The target is a transcriptional regulator from Pseudomonadota, possibly a single domain of it.

Target sequence: MGIIKKETNVTPTFSEKPTPEEVKAARINAGLTQVQAAARFGYSLRNWQAKEDAGSNGRSLSIGEYELLLLMGNSHPTLVATHRVVTKLTNK

Starting nanobody, numbered sequentially along the chain: QVQLVETGGGLVQPGGSLRLSCTASGFTSSIPYMTWYRQAPGKQRELVAVINSSTGQANYTDSVRGRFTISRDNTKNMVYLQMNSLKPEDTAVYYCNVNRLRSWGQGTQVTVSS

Here is the predicted structure of the unmutated complex.
Amino acid sequence: MGIIKKETNVTPTFSEKPTPEEVKAARINAGLTQVQAAARFGYSLRNWQAKEDAGSNGRSLSIGEYELLLLMGNSHPTLVATHRVVTKLTNK
Amino acid sequence: QVQLVETGGGLVQPGGSLRLSCTASGFTSSIPYMTWYRQAPGKQRELVAVINSSTGQANYTDSVRGRFTISRDNTKNMVYLQMNSLKPEDTAVYYCNVNRLRSWGQGTQVTVSS
């Protein structure tokens, strides 16, 4: 008879937002173009480019957005994401 | 203490090849991916290549795609950069790094000149 312990991870993965250089490296690691990353994260291309540009208006990804980008690139230090299997059932 | 040691640089003629090596030591946690960067005099450091630690998938910036190959030794924290078809514009100090490490090794000089 075993005890199954359920635990929600609430410890922050990172203490600081990524730098623009780190955002670019994570995007390249994920195999995404800037257009693809902007679309996936709900940004315009221009806004996404600013997140990779240290000399622009200083915008960066939030920690949570950065974690998603790392998950998409199979590089999150403690978490793994997989696609949910979806069977197409639409007949029209 | 984390240390990064780059080796294998040198002087080579245009069209030549070099193989860079990087030893990364002192890590207490997994390394999500390893990278090569380069910095030419008077320019900002730029990303060259990334290799994913878990999948082994390699990705490159456009300037080196098809000419450079990043690889790693899974039994050690070592990463390599095979550089073929070298051009004068590849002249730079090359640095390896890992995800979110904000310190740098000394790098290794690559000079492509006739």

Nothing here has been measured, and every structure and effect on binding is a model's prediction.

The first round makes the replacement Tyr33→Asp in the binder's CDR1, where the tyrosine rests against the target's Ala25, Asn29 and Ser75. This likely disfavors complex formation to a large degree, so the starting design remains the reference, the best design so far. Aspartate hydrogen-bonds to Asn29 and Ser75 but leaves Ala25, and the binder's Pro32 loses its contact with Ser75. A small, charged group is probably a poor substitute for a ring lying against the target's helix.

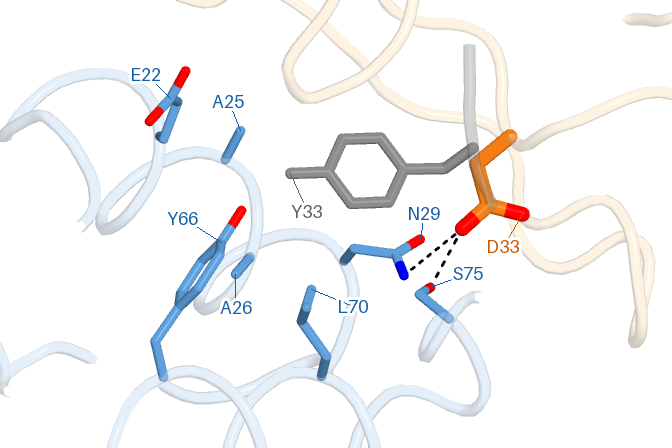
Tyr33→Asp near the target's Ala25, Asn29 and Ser75, with the old side chain in gray, the new one in orange and target residues in blue. The close-ups each come from a single predicted structure, whose polar contacts are dashed; the description keeps to bonds found in a majority of the models.

The next round combines Ser30→His in CDR1 with Arg102→Trp in CDR3. The serine has no stable contact with the target, while the arginine forms salt bridges to the target's Glu16 and Glu22. If tested, this pair should come out far behind the reference. The model finds no reliable binding arrangement. Removing a positive charge beside acidic residues is a plausible cause, though the histidine may share the blame.

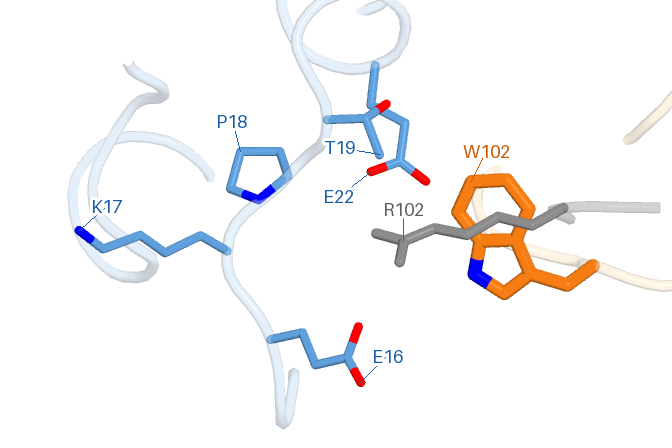
Arg102→Trp, shown with the target's Glu16, Lys17 and Glu22.

Val50→Thr and Asn59→Thr both alter CDR2. The valine sits against the target's Ile28 and Asn29, and the asparagine leans on Ile28 and hydrogen-bonds to its backbone. Applied to this binder, the pair is predicted to be highly detrimental. The binder shifts, with Thr50 only grazing Ala25 and Thr59 touching Ala25 and Ile28 without the backbone bond. New contacts appear, including a hydrogen bond from the binder's Tyr37 to the target's Glu22, but its Arg45 loses a salt bridge to the target's Glu21 and its CDR1 loses some packing. The original pair may help hold the binder in register.

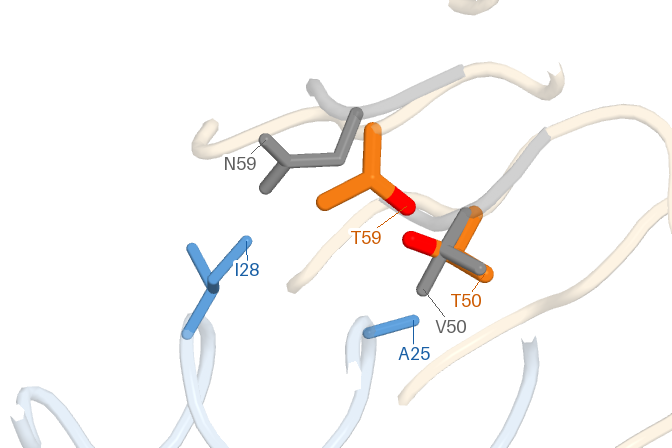
Val50→Thr and Asn59→Thr beside the target's Ala25 and Ile28, with the old binder laid onto the new pose.

Back in CDR1, Pro32→His and Tyr33→Ser replace a proline that touches the target's Ser75 and the ring that covers Ala25, Asn29 and Ser75. Per the model, this probably impairs recognition of the target severely. No dependable pose emerges. Losing the ring would be consistent with the aspartate result, but exchanging a rigid proline for histidine could also disturb the loop.

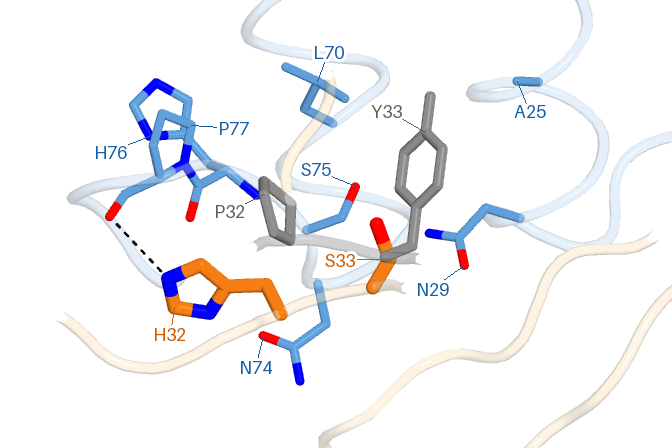
Pro32→His and Tyr33→Ser, shown with the target's Ala25, Asn29 and Ser75.

Pro32→His is now paired with Asn59→Phe, changing the binder's contacts with the target's Ser75 and with Ile28 and its backbone. Compared with the reference, this variant's predicted binding is judged much worse. Again the model cannot place the binder with confidence. Phenylalanine cannot make the asparagine's side-chain hydrogen bond and may be too bulky, but neither replacement has been tried alone.

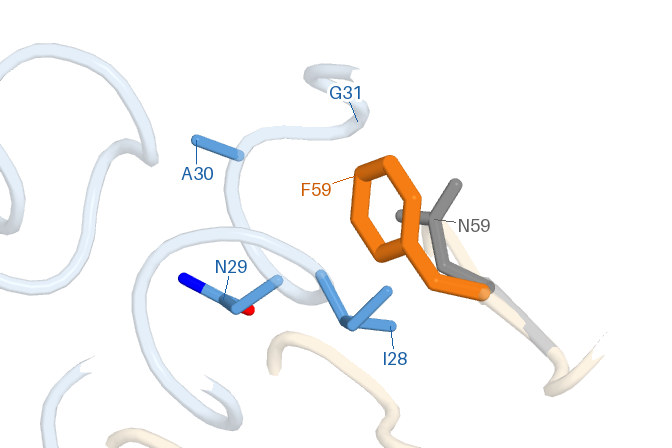
Asn59→Phe near the target's Ile28 and Asn29, with the variant laid onto the earlier design's pose.

Asn99→Gln lengthens a CDR3 side chain that only brushes the target's Tyr66 and Leu70. With this replacement, the binder appears in the model to bind more tightly, and the variant becomes the reference. Glutamine packs against Leu70 and hydrogen-bonds to the backbone of the target's Ser75, while the binder's Asn52 gives up its own bond to that serine. The extra methylene probably lets the same amide group reach a partner that was too far away.

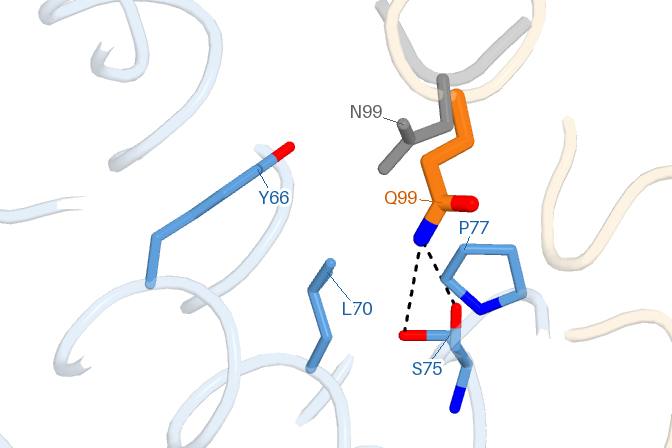
Asn99→Gln, shown with the target's Tyr66, Leu70 and Ser75.

Gln99→Val puts a short, branched hydrocarbon in place of the glutamine that now reaches the target's Leu70 and Ser75. The replacement likely disfavors complex formation strongly. Valine merely skims the target's Tyr66. The binder's Asn52 regains its bond to Ser75, but its Leu47 comes off the target's Ala25. Taken together, the residues tried at 99 suggest that both length and a polar tip matter.

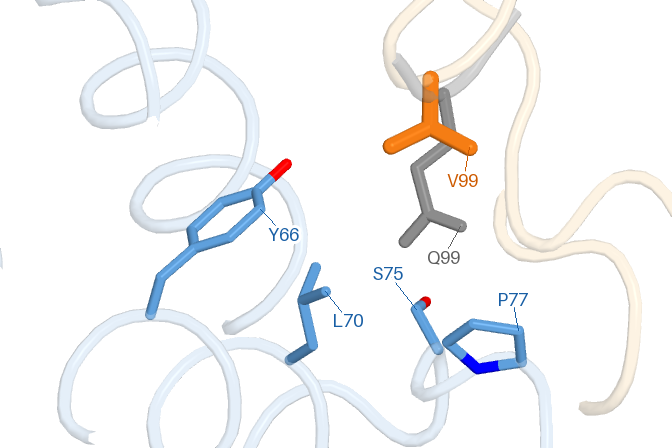
Gln99→Val, shown with the target's Tyr66, Leu70 and Ser75.

The following round joins Asn52→Thr in CDR2 with Arg100→Tyr in CDR3. The asparagine hydrogen-bonds to the target's Asn29 and the backbone of Gly73. The arginine lies along the target's Phe14, Glu22 and Tyr66, forming a salt bridge with Glu22 and a hydrogen bond to the backbone of Glu16. In a test, this variant should fall well behind the reference. Threonine keeps only the Asn29 bond. Tyrosine packs against Phe14, Leu70 and Pro77 and bonds to the Ser75 backbone, but abandons both glutamates. Lost polar contacts at either position could account for the drop.

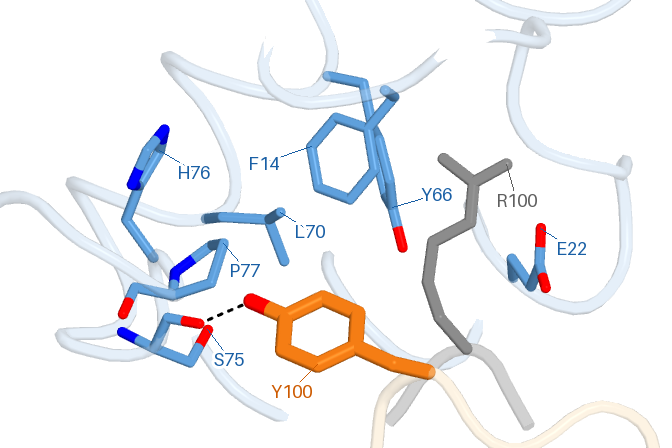
Arg100→Tyr among the target's Phe14, Glu22, Leu70, Ser75 and Pro77.

Val50→Lys changes the binder's compact CDR2 contact with the target's Ile28 and Asn29. It is predicted to be very harmful to binding, and the model settles on no convincing pose. A long, charged side chain probably fits badly against this stretch of helix, where it would be partly shielded from water.

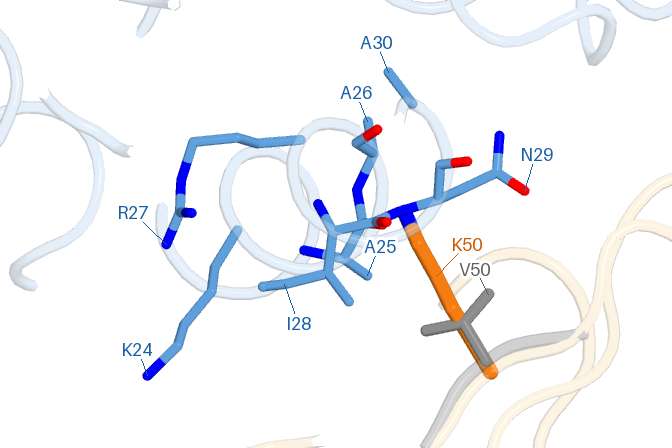
Val50→Lys beside the target's Ala25, Ile28 and Asn29, with the variant laid onto the earlier design's pose.

Tyr33→His comes together with Val50→Thr. In the current reference, the tyrosine covers the target's Ala25, Ala26, Asn29 and Ser75, and the valine meets Ile28 and Asn29. According to the model, the pair probably weakens recognition a great deal. Threonine keeps the valine's contacts, but histidine reaches neither alanine, and the binder's Asn52 loses its bond to Asn29. Both replacements add polarity against a partly nonpolar helix face, which may be the cost, though their effects cannot be separated.

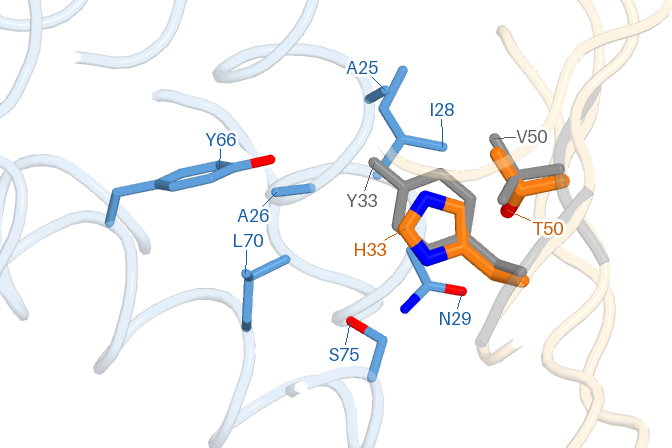
Tyr33→His and Val50→Thr, shown with the target's Ala25, Ala26, Ile28 and Asn29.

Val50→Leu and Asn52→Leu make CDR2 more hydrophobic, changing the residue that touches the target's Ile28 and Asn29 and the one that bonds to Asn29 and the Gly73 backbone. The computed binding of this variant is far worse than that of the reference. No trustworthy arrangement is found. Leucine cannot supply the side-chain hydrogen bonds at 52, and it may also crowd position 50.

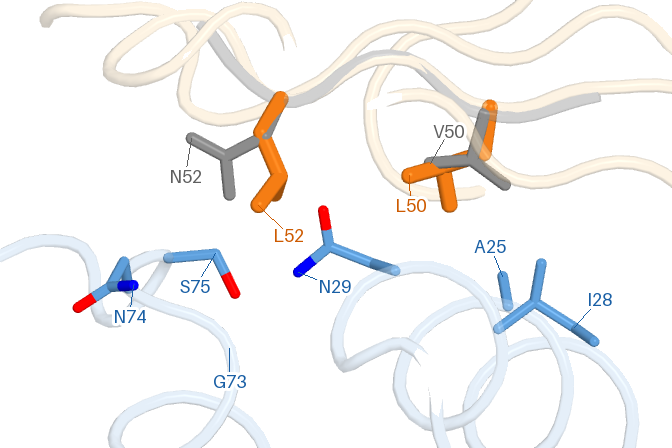
Val50→Leu and Asn52→Leu near the target's Ile28, Asn29 and Gly73, with the variant laid onto the earlier design's pose.

Asn52→Ser changes only the binder's link between the target's Asn29 and Gly73. With serine here, the binder is expected to bind much less tightly. The new side chain makes only glancing contact with Asn29, and both hydrogen bonds are gone. Polarity alone seems insufficient, since serine is probably too short to span the helix and the Gly73 backbone.

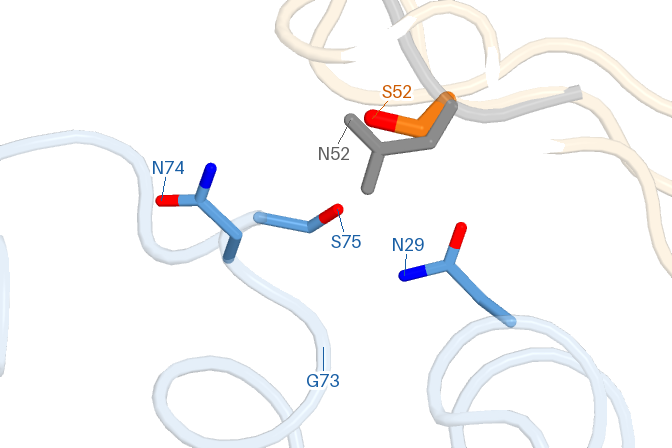
Asn52→Ser, shown with the target's Asn29 and Gly73.

Arg100→Trp replaces the CDR3 arginine that packs against the target's Phe14 and Tyr66 and engages Glu22 and the Glu16 backbone. This likely disfavors complex formation, though less sharply than the earlier setbacks. Tryptophan nestles against Phe14, Tyr66, Leu70 and Pro77 and hydrogen-bonds to Tyr66, and the binder's Tyr33 gains a bond to the backbone of the target's Ala26. The added packing apparently does not repay the lost salt bridge and Glu16 bond, so more contact need not mean a better design.

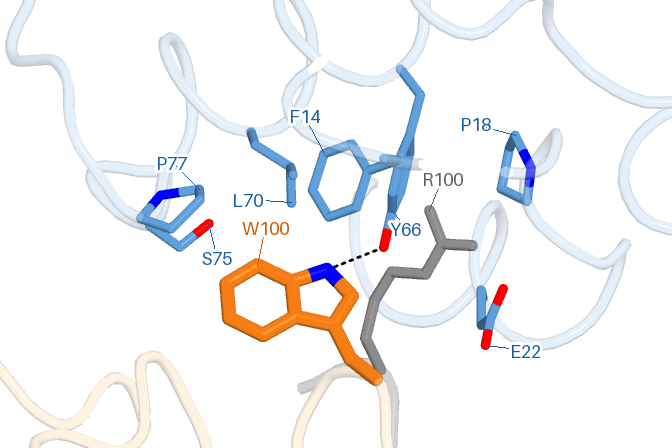
Arg100→Trp among the target's Phe14, Glu22, Tyr66, Leu70 and Pro77.

Asn52→Asp keeps the shape of the binder residue that bonds to the target's Asn29 and Gly73 backbone, but gives it a negative charge. If tested, it should trail the reference by a wide margin. The model offers no confident placement. Aspartate lacks the amide's hydrogen-bond donor, which a backbone carbonyl would need. Alongside the serine result, this suggests that the position requires both reach and the ability to donate.

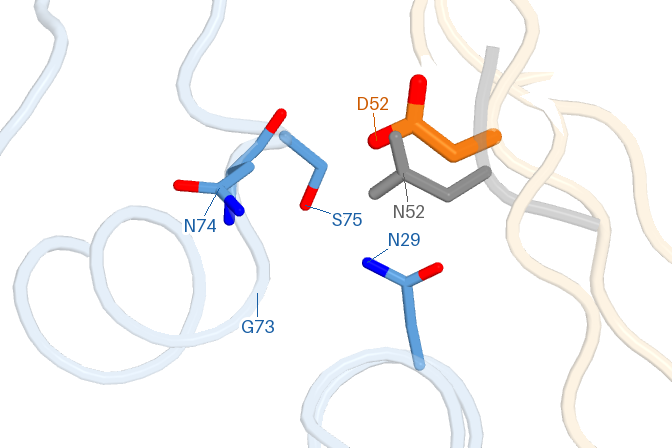
Asn52→Asp, shown with the target's Asn29 and Gly73.

Ser54→Gly removes the side chain of a CDR2 residue that hydrogen-bonds to the backbone of the target's Asn74. The replacement is predicted to be roughly neutral for binding, and the reference stays as it is. Glycine makes no lasting contact with the target. The serine's bond therefore seems to contribute little, perhaps because water can readily take its place.

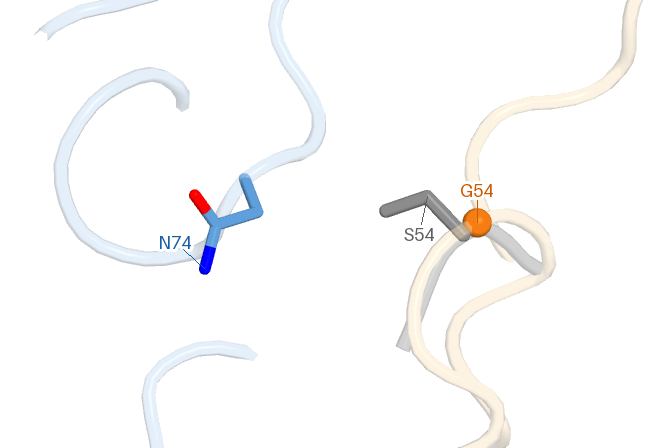
Ser54→Gly beside the target's Asn74.

Pro32→Gly and Tyr33→Phe change the CDR1 proline that touches the target's Ser75 and the tyrosine that lies over Ala25, Ala26, Asn29 and Ser75. Per the model, the pair probably enhances recognition of the target, and it becomes the reference. Phenylalanine keeps all of the tyrosine's packing, while glycine hardly reaches Ser75. The contacts do not explain the gain. Shedding the hydroxyl or loosening the loop might help, but neither replacement can be credited alone.

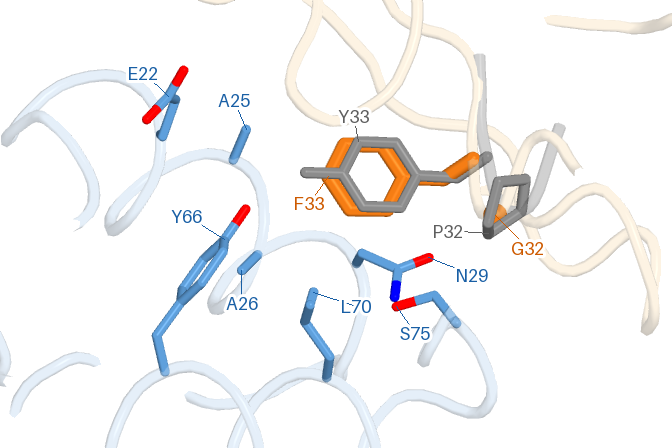
Pro32→Gly and Tyr33→Phe, shown with the target's Ala25, Ala26, Asn29 and Ser75.

The best design overall carries Pro32→Gly, Tyr33→Phe and Asn99→Gln. It is predicted to bind better than the starting nanobody, and its interface is modelled with confidence.

Final sequence: QVQLVETGGGLVQPGGSLRLSCTASGFTSSIGFMTWYRQAPGKQRELVAVINSSTGQANYTDSVRGRFTISRDNTKNMVYLQMNSLKPEDTAVYYCNVQRLRSWGQGTQVTVSS

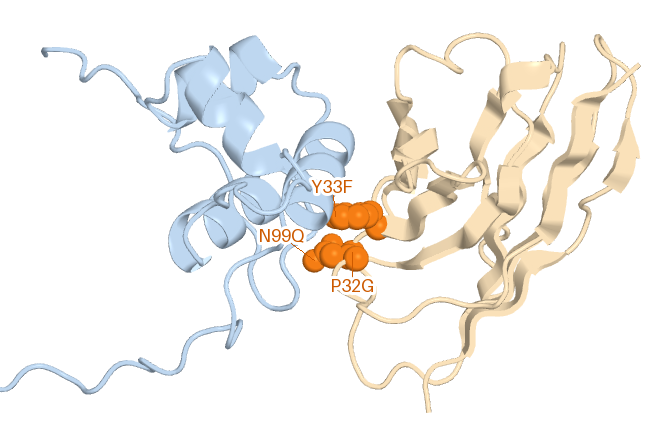
The final complex, with the target in pale blue, the binder in pale orange and the side chains that differ from the start as orange spheres.

For this target, the predictions favor a binder that covers the helix face around Ala25, Ile28 and Asn29 with a tyrosine or phenylalanine ring at binder position 33 and a compact valine at 50. They favor amides of the right length at the polar anchors: Asn52 reaching the target's Asn29 and Gly73 backbone, and Gln99 reaching its Leu70 and Ser75. The binder's Asn59 also looks worth keeping, though it is only ever changed in pairs.

The target's acidic residues appear to call for positive charge, with the binder's Arg100 and Arg102 facing Glu16 and Glu22, and its framework Arg45 facing Glu21. The evidence is most direct for Arg100. Binder position 54 tolerates glycine, as does 32 alongside Phe33. The predictions argue against small or charged residues at 33, lysine at 50, replacing Asn52 even with a close relative, shortening the side chain at 99, and trading a salt bridge for aromatic bulk.